# Side-chain requirements of a minibinder against major sperm protein

A methionine on a surface loop is the most distinctive residue of this site on major sperm protein from Rhabditida, offering a flexible, nonpolar side chain among polar and charged neighbours. The binder set against it is a helical minibinder of 94 residues. All structures and changes in binding described here are computational predictions, not experimental observations.

Target sequence: MAQSVPPGDIATQPGTKIVFNAPYDDKHTYHIKVTNSSARRIGWAFKTTNMKRLGVDPAAGVLDPKENALIAVSCDAFAYGQEDTNNDRVTIEWTNTPDGAAKQFRREWFQGDGMVRRKNLPIEYNP

Starting binder sequence: SSSREERAFYLLLKLAGEDYVEEYEEFKKKGKGSFEDFAKSMAPDAKTFLKRLVQQSRVYLLTDKDLSEEEEKEYEEAINELEKFLKEKYGIEV

Backbone model:
């Protein structure tokens, strides 16, 4: 059995952080574009650090090489300046799909021997 | 039943983190509210929090390699229970 191949790169737009802008008295939604820059099909999943404030939709999926997905990242209204936001971030994790797997997300892909890569996108809240 | 749904909810809060469980226990001590009333207090409405909980629970299951097969099955059943609840009550596919 061949050793697991590490997943190749992805690209995100925005590439380094997600920025929400005041006022924070209503819901904000920004889309992240995730592109599979690698030569292999990947399974991907998004985590947030704070379900009270942050949502993602969709939270998981599959991408063929060079394919992209738009993920809505949302922030609920909150008391800006009073609540601690310093740890707010989303994290994408991704892994290669098994050879011959159907193009449908399978939980088992992250639980096997395959390597999982991770990218953090911190969230910045402009005043 | 609502009892089965609440047990599923509680289990997924536990998967998401002890801080959420502590908040829910505090909520229950203060009176009489359903898990939906608690969810409504955590987000703009109950369906929003519940949808997030189900979605993030799937991600936690995907990425937590320390769970036993039995624990994974329990959490997966809880996810399925809340998915069914969301579809039946709110018309939401998760």
């Amino acid at each position: 059995m061949a050793q697991s191949v590490p997943p190749g790169d992805i690209a995100t737009q925005p590439g380094t952080k997600i920025v929400f802008n005041a006022p924070y008295d209503d819901k904000h939604t920004y889309h992240i574009k995730v592109t599979n820059s690698s030569a292999r099909r990947i399974g991907w999943a998004f985590k947030t650090t704070n379900m009270k404030r942050l949502g993602v939709d969709p939270a998981a999926g599959v991408l063929d090489p060079k394919e992209n997905a738009l993920i809505a990242v949302s922030c609920d209204a909150f008391a800006y300046g009073q609540e601690d936001t310093n740890n707010d971030r989303v994290t994408i994790e991704w892994t290669n799909t098994p050879d011959g797997a159907a193009k449908q997300f399978r939980r088992e892909w992250f639980q096997g021997d395959g390597m999982v890569r991770r990218k953090n996108l911190p969230i910045e809240y402009n005043p | 039943s609502s009892s089965r749904e609440e047990r599923a909810f509680y289990l997924l809060l536990k998967l998401a983190g002890e801080d959420y469980v502590e908040e829910y226990e505090e909520f229950k001590k203060k009176g009489k509210g359903s898990f939906e009333d608690f969810a409504k207090s955590m987000a703009p409405d109950a369906k929003t929090f519940l949808k997030r909980l189900v979605q993030q629970s799937r991600v936690y299951l995907l990425t937590d390699k320390d769970l036993s097969e039995e624990e994974e099955k329990e959490y997966e059943e809880a996810i399925n229970e809340l998915e069914k609840f969301l579809k039946e009550k709110y018309g939401i596919e998760v």

At the outset, target M51 is surrounded by binder Y20, from helix 2, and F49, R52, L53 and Q56, from helix 4. Helix 4 continues across the target strand bearing K47 and reaches target F105 and R107. Each design edits the current lead, the best binder so far, and only improvements are carried forward.

(1) The binder with E22R is predicted to outbind the starting design. Neither side chain at this helix 2 position keeps a lasting contact with the target, so the contacts do not explain why reversing the charge helps. This design becomes the current lead.

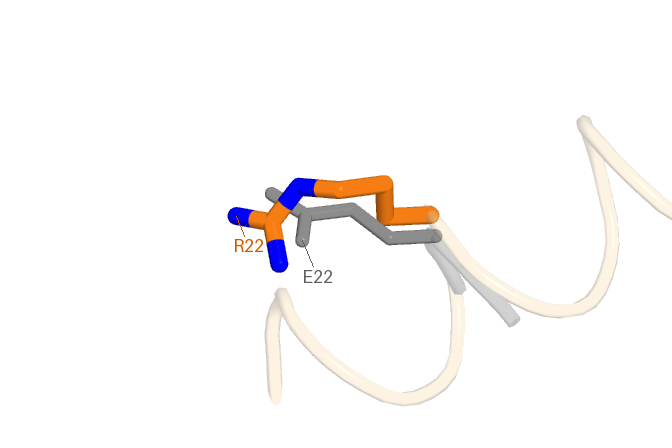
Binder edit E22R, with the old side chain gray and the new one orange; target residues, blue in close-ups, are too distant to appear here. These views use one predicted model apiece and draw its polar contacts as dashes; the text counts only contacts that most of the models share.

(2) F49L makes predicted binding weaker. The phenylalanine on helix 4 rests against target M51, whereas the leucine variant cannot be placed on the target with confidence. Aromatic rings pair well with methionine sulfur, and a smaller aliphatic group is probably an incomplete substitute.

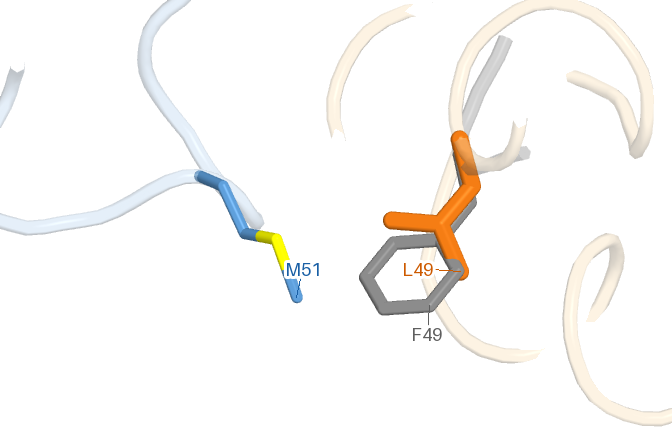
Binder edit F49L beside target M51.

(3) With F49Y, the binder is expected to grip the target less well. The ring is preserved, yet no reliable bound arrangement emerges to show whether it still meets target M51. Taken with the leucine result, this suggests a position suited to a nonpolar ring, where an added hydroxyl may be hard to accommodate.

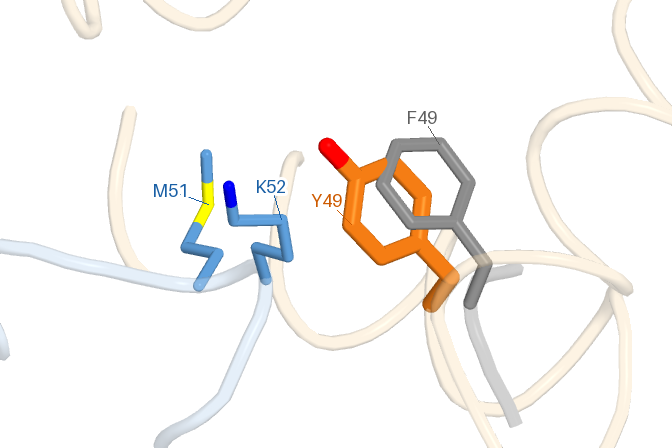
Binder edit F49Y with target M51 and K52.

(4) L62Y, when placed in the current lead, leaves modelled binding about where it was. Tyrosine on helix 4 lies against target F105 and R107 as leucine does, so either seems to supply adequate nonpolar surface. Binder K65 gains a hydrogen bond to the backbone of target G114 without evident benefit, and leucine stays.

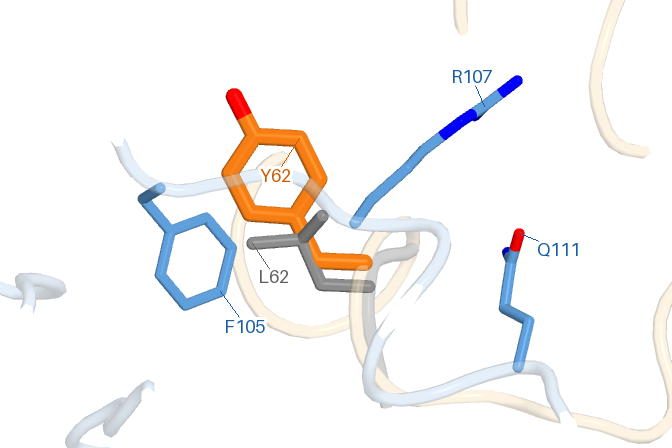
Binder edit L62Y with target F105, R107 and Q111.

(5) After Y20L, the binder shows a large loss in predicted affinity relative to the current lead. This helix 2 tyrosine lies against target M51 and K52 and hydrogen-bonds to the M51 backbone. The variant's placement is uncertain, but leucine has neither the reach nor the hydroxyl for that bond, which plausibly contributes to the loss.

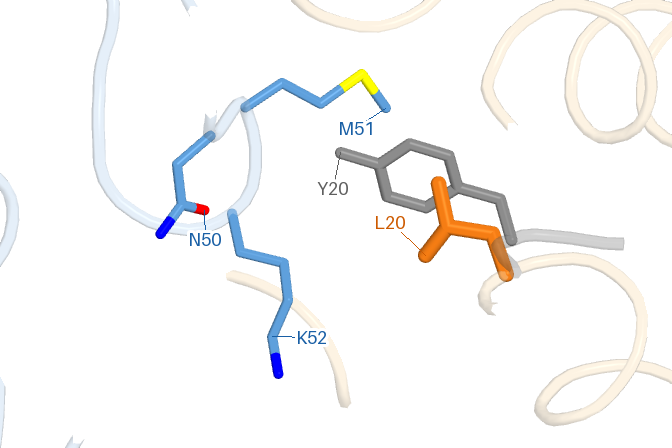
Binder edit Y20L with target N50, M51 and K52.

(6) The binder with E76Y is predicted to underperform the current lead. Glutamate on helix 5 forms a salt bridge with target R107, which a neutral tyrosine cannot reproduce. Loss of the charge pair is a likely cause, although the variant's position on the target is too uncertain to assign new contacts.

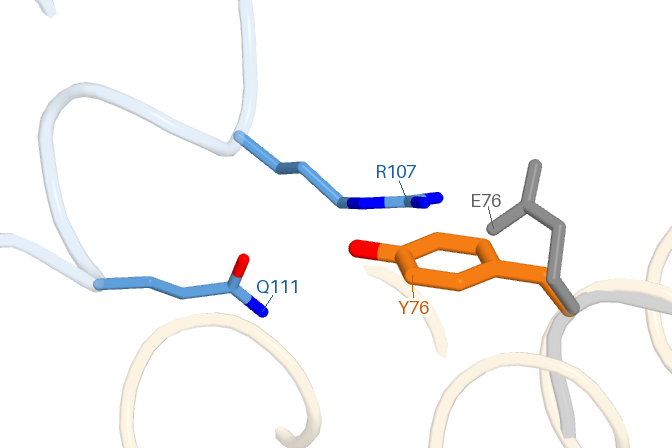
Binder edit E76Y, laid onto the earlier design's pose, with target R107 and Q111.

(7) Y60H makes computed binding much stronger. Histidine on helix 4 keeps the tyrosine's contact with target K47 but gives up its hydrogen bond to the backbone of target T48. Elsewhere, binder D64 gains a salt bridge with target K47, and binder Q55 meets target V56 and hydrogen-bonds to its backbone. Binder V59 loses its packing against target A45 and F46, as does binder T63 against K47. The smaller ring may let the helix settle where the new polar contacts outweigh these losses. Y60H joins E22R in the current lead.

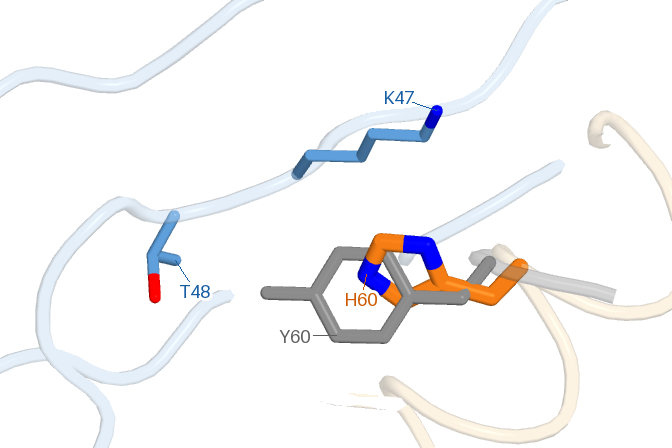
Binder edit Y60H with target K47 and T48.

(8) With A16V, Q55T and K65R together, the binder is predicted to grip the target better. On helix 1, valine packs against target M51, which alanine only grazes. On helix 4, the shorter threonine loses the hydrogen bond to target V56 and most of the contact with V56 and A59. In the following loop, arginine retains the lysine's hydrogen bonds to the backbone of target G112 and G114, but not F110. Fuller enclosure of M51 could explain the gain, though no edit can be credited alone. All three are carried forward.

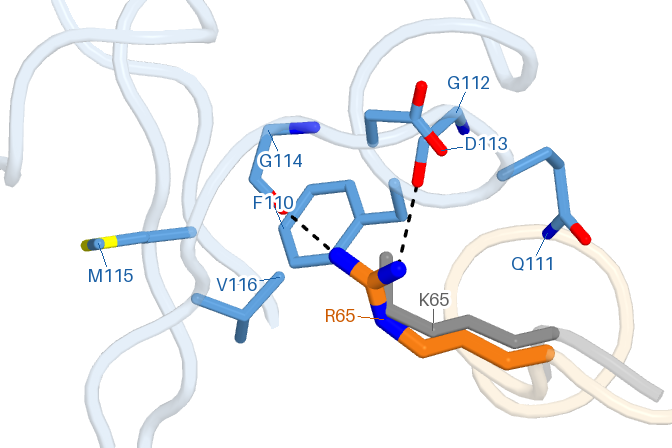
Binder edit K65R with the target segment from F110 to V116.

(9) R22E, T63I and R65S, when placed in the current lead, shift predicted binding very unfavorably. R22E undoes the earlier edit, still without a stable target contact. Isoleucine at the end of helix 4 keeps the contact with target F110 and adds packing against A45, K47 and E93, but loses the threonine's hydrogen bond to K47. Serine merely brushes target Q111, forfeiting the arginine's bonds to G112 and G114. The added packing may fail to repay the lost polar contacts, but the three effects cannot be separated.

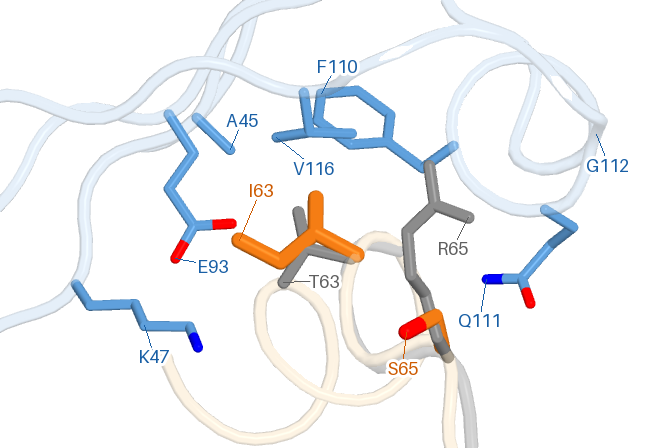
Binder edits T63I and R65S with target residues including A45, K47, E93, F110, Q111 and G112.

(10) After K29R, the binder is expected to show roughly the same affinity as the current lead. The exchange preserves a positive charge on helix 2, and neither residue engages the target consistently. Lysine is retained.

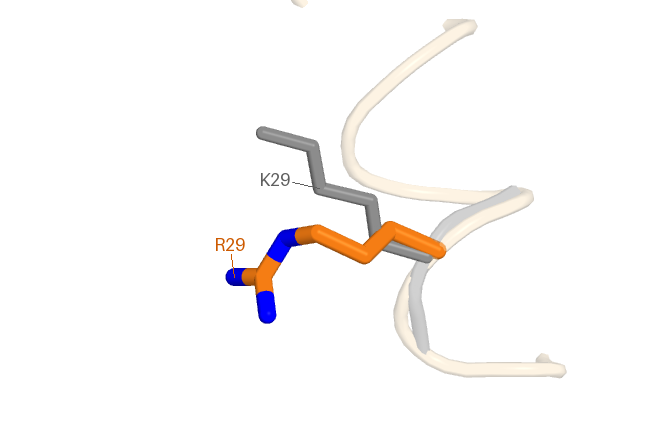
Binder edit K29R, with no target residue near enough to be drawn.

(11) The binder with E83K is modelled as underperforming the current lead. This helix 5 position has no persistent target contact before or after, so direct contacts offer no explanation. One possibility is that added positive charge on this helix is unwelcome near target R107.

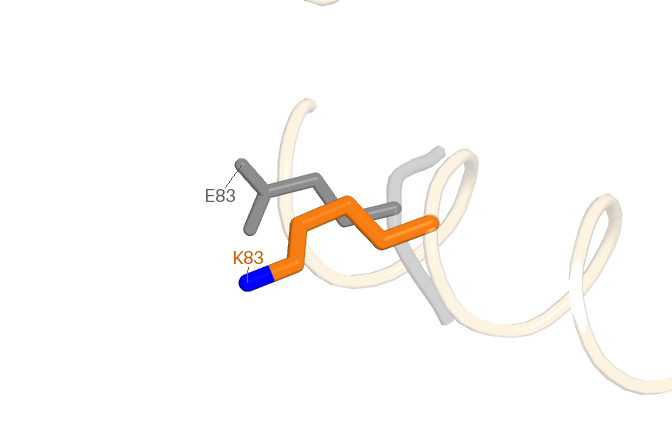
Binder edit E83K, with no target residue within drawing range.

(12) Y20E makes predicted binding weaker. Glutamate only skims target N50, M51 and K52, losing both the tyrosine's packing on M51 and its backbone hydrogen bond. Since leucine also fares poorly, the position appears to favor a ring and a hydrogen-bond donor in the same side chain.

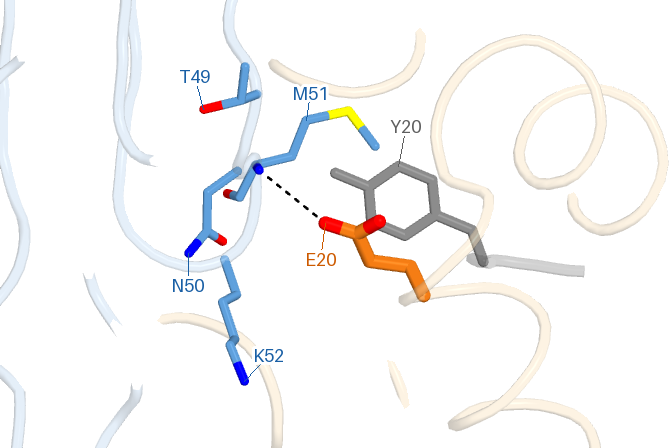
Binder edit Y20E with target T49, N50, M51 and K52.

(13) With F49S, the binder is expected to hold the target less tightly. Serine does not maintain the phenylalanine's contact with target M51, and binder Q56 also stops packing there, although binder Y20 gains contact with target K52. As with leucine and tyrosine, the result suggests that phenylalanine has the size and nonpolar character to line this pocket.

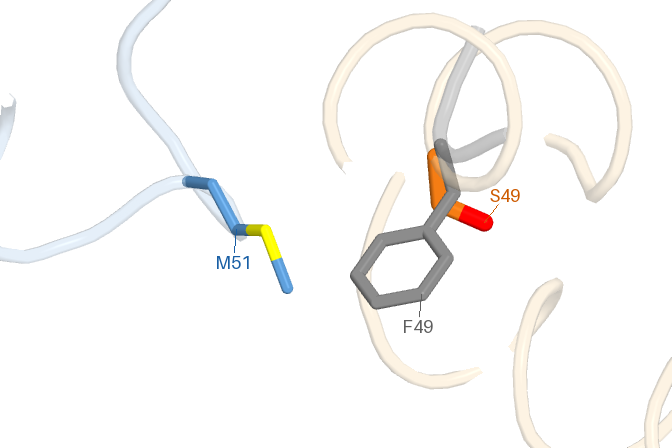
Binder edit F49S beside target M51.

(14) L62K, when placed in the current lead, shifts computed binding unfavorably. Lysine lies against target F105 and R107 just as leucine does, so its partners alone do not explain the loss. Because neutral tyrosine is tolerated, a positive charge beside R107 is the likely liability.

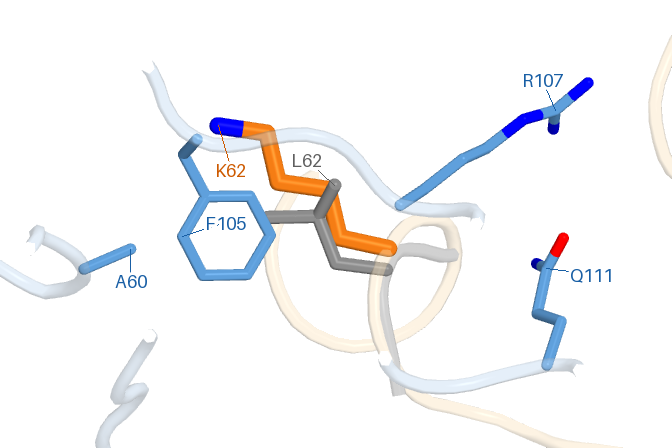
Binder edit L62K with target A60, F105, R107 and Q111.

(15) After L12G, the binder shows a predicted gain in affinity over the current lead. Neither residue at this helix 1 position makes sustained contact with the target, and glycine usually destabilizes helices, so the gain is unexplained. The edit is carried forward.

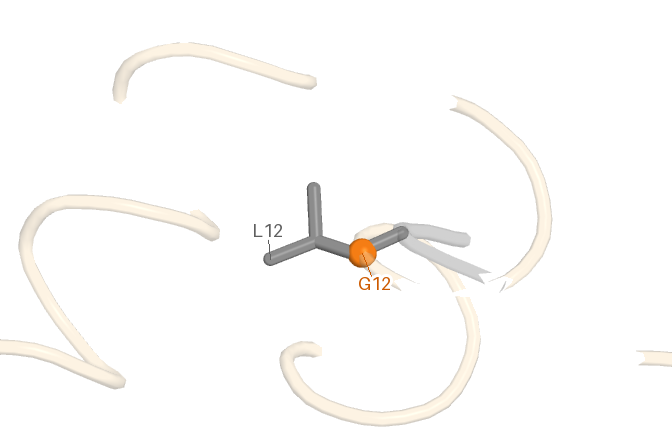
Binder edit L12G, with no target residue close enough to appear.

(16) The binder with H60D is predicted to underperform the current lead by a wide margin. Aspartate replaces the histidine's packing against target K47 with a salt bridge, and binder L62 gains contact with target F110. However, binder Q56 loses its hydrogen bond to the backbone of target F46, binder T63 loses its bond to K47, and binder V59 leaves target A59. Read alongside Y60H, this suggests that position 60 influences how helix 4 sits, and that a new charge pair can cost more than it brings. Histidine stays.

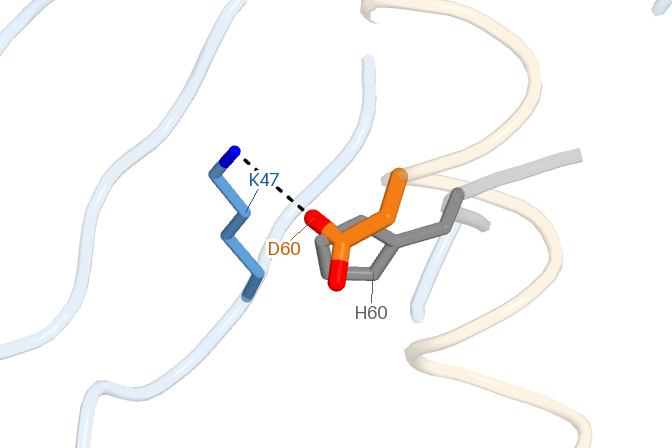
Binder edit H60D beside target K47.

Design 15 is the best overall. It carries L12G, A16V, E22R, Q55T, Y60H and K65R, has a confidently modelled interface, and is predicted to bind far better than the starting design.

Final binder sequence: SSSREERAFYLGLKLVGEDYVREYEEFKKKGKGSFEDFAKSMAPDAKTFLKRLVTQSRVHLLTDRDLSEEEEKEYEEAINELEKFLKEKYGIEV

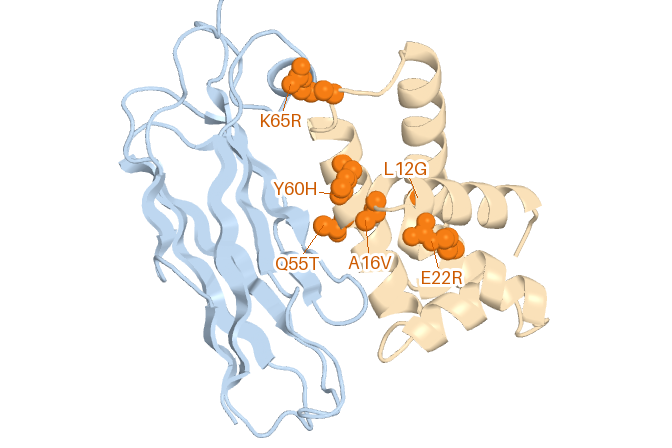
The whole final complex, with the target pale blue, the binder pale orange and side chains that differ from the start as orange spheres.

The predictions favor a binder that encloses target M51, with phenylalanine at binder position 49 and tyrosine at 20 to combine packing with a backbone hydrogen bond. Binder V16 and L53 add nonpolar surface, although valine is tested only alongside other edits. Binder R52 and Q56 hydrogen-bond to the nearby target backbone, while R52 and E23 pair with target D76 and K52 respectively; these roles rest on the modelled structures alone.

Around target K47, the predictions favor histidine at binder position 60, supported by a hydrogen-bonding threonine at 63 and an acidic residue at 64. Near target R107, they favor glutamate at binder position 76 and an uncharged packing residue, leucine or tyrosine, at 62. Away from the interface, they prefer binder G12, R22 and E83 for reasons the contacts do not reveal. They weigh against removing the rings at 20 and 49, adding a hydroxyl at 49, placing lysine at 62, giving up the salt bridge at 76, or using aspartate at 60 to gain a charge pair at the expense of neighbouring hydrogen bonds.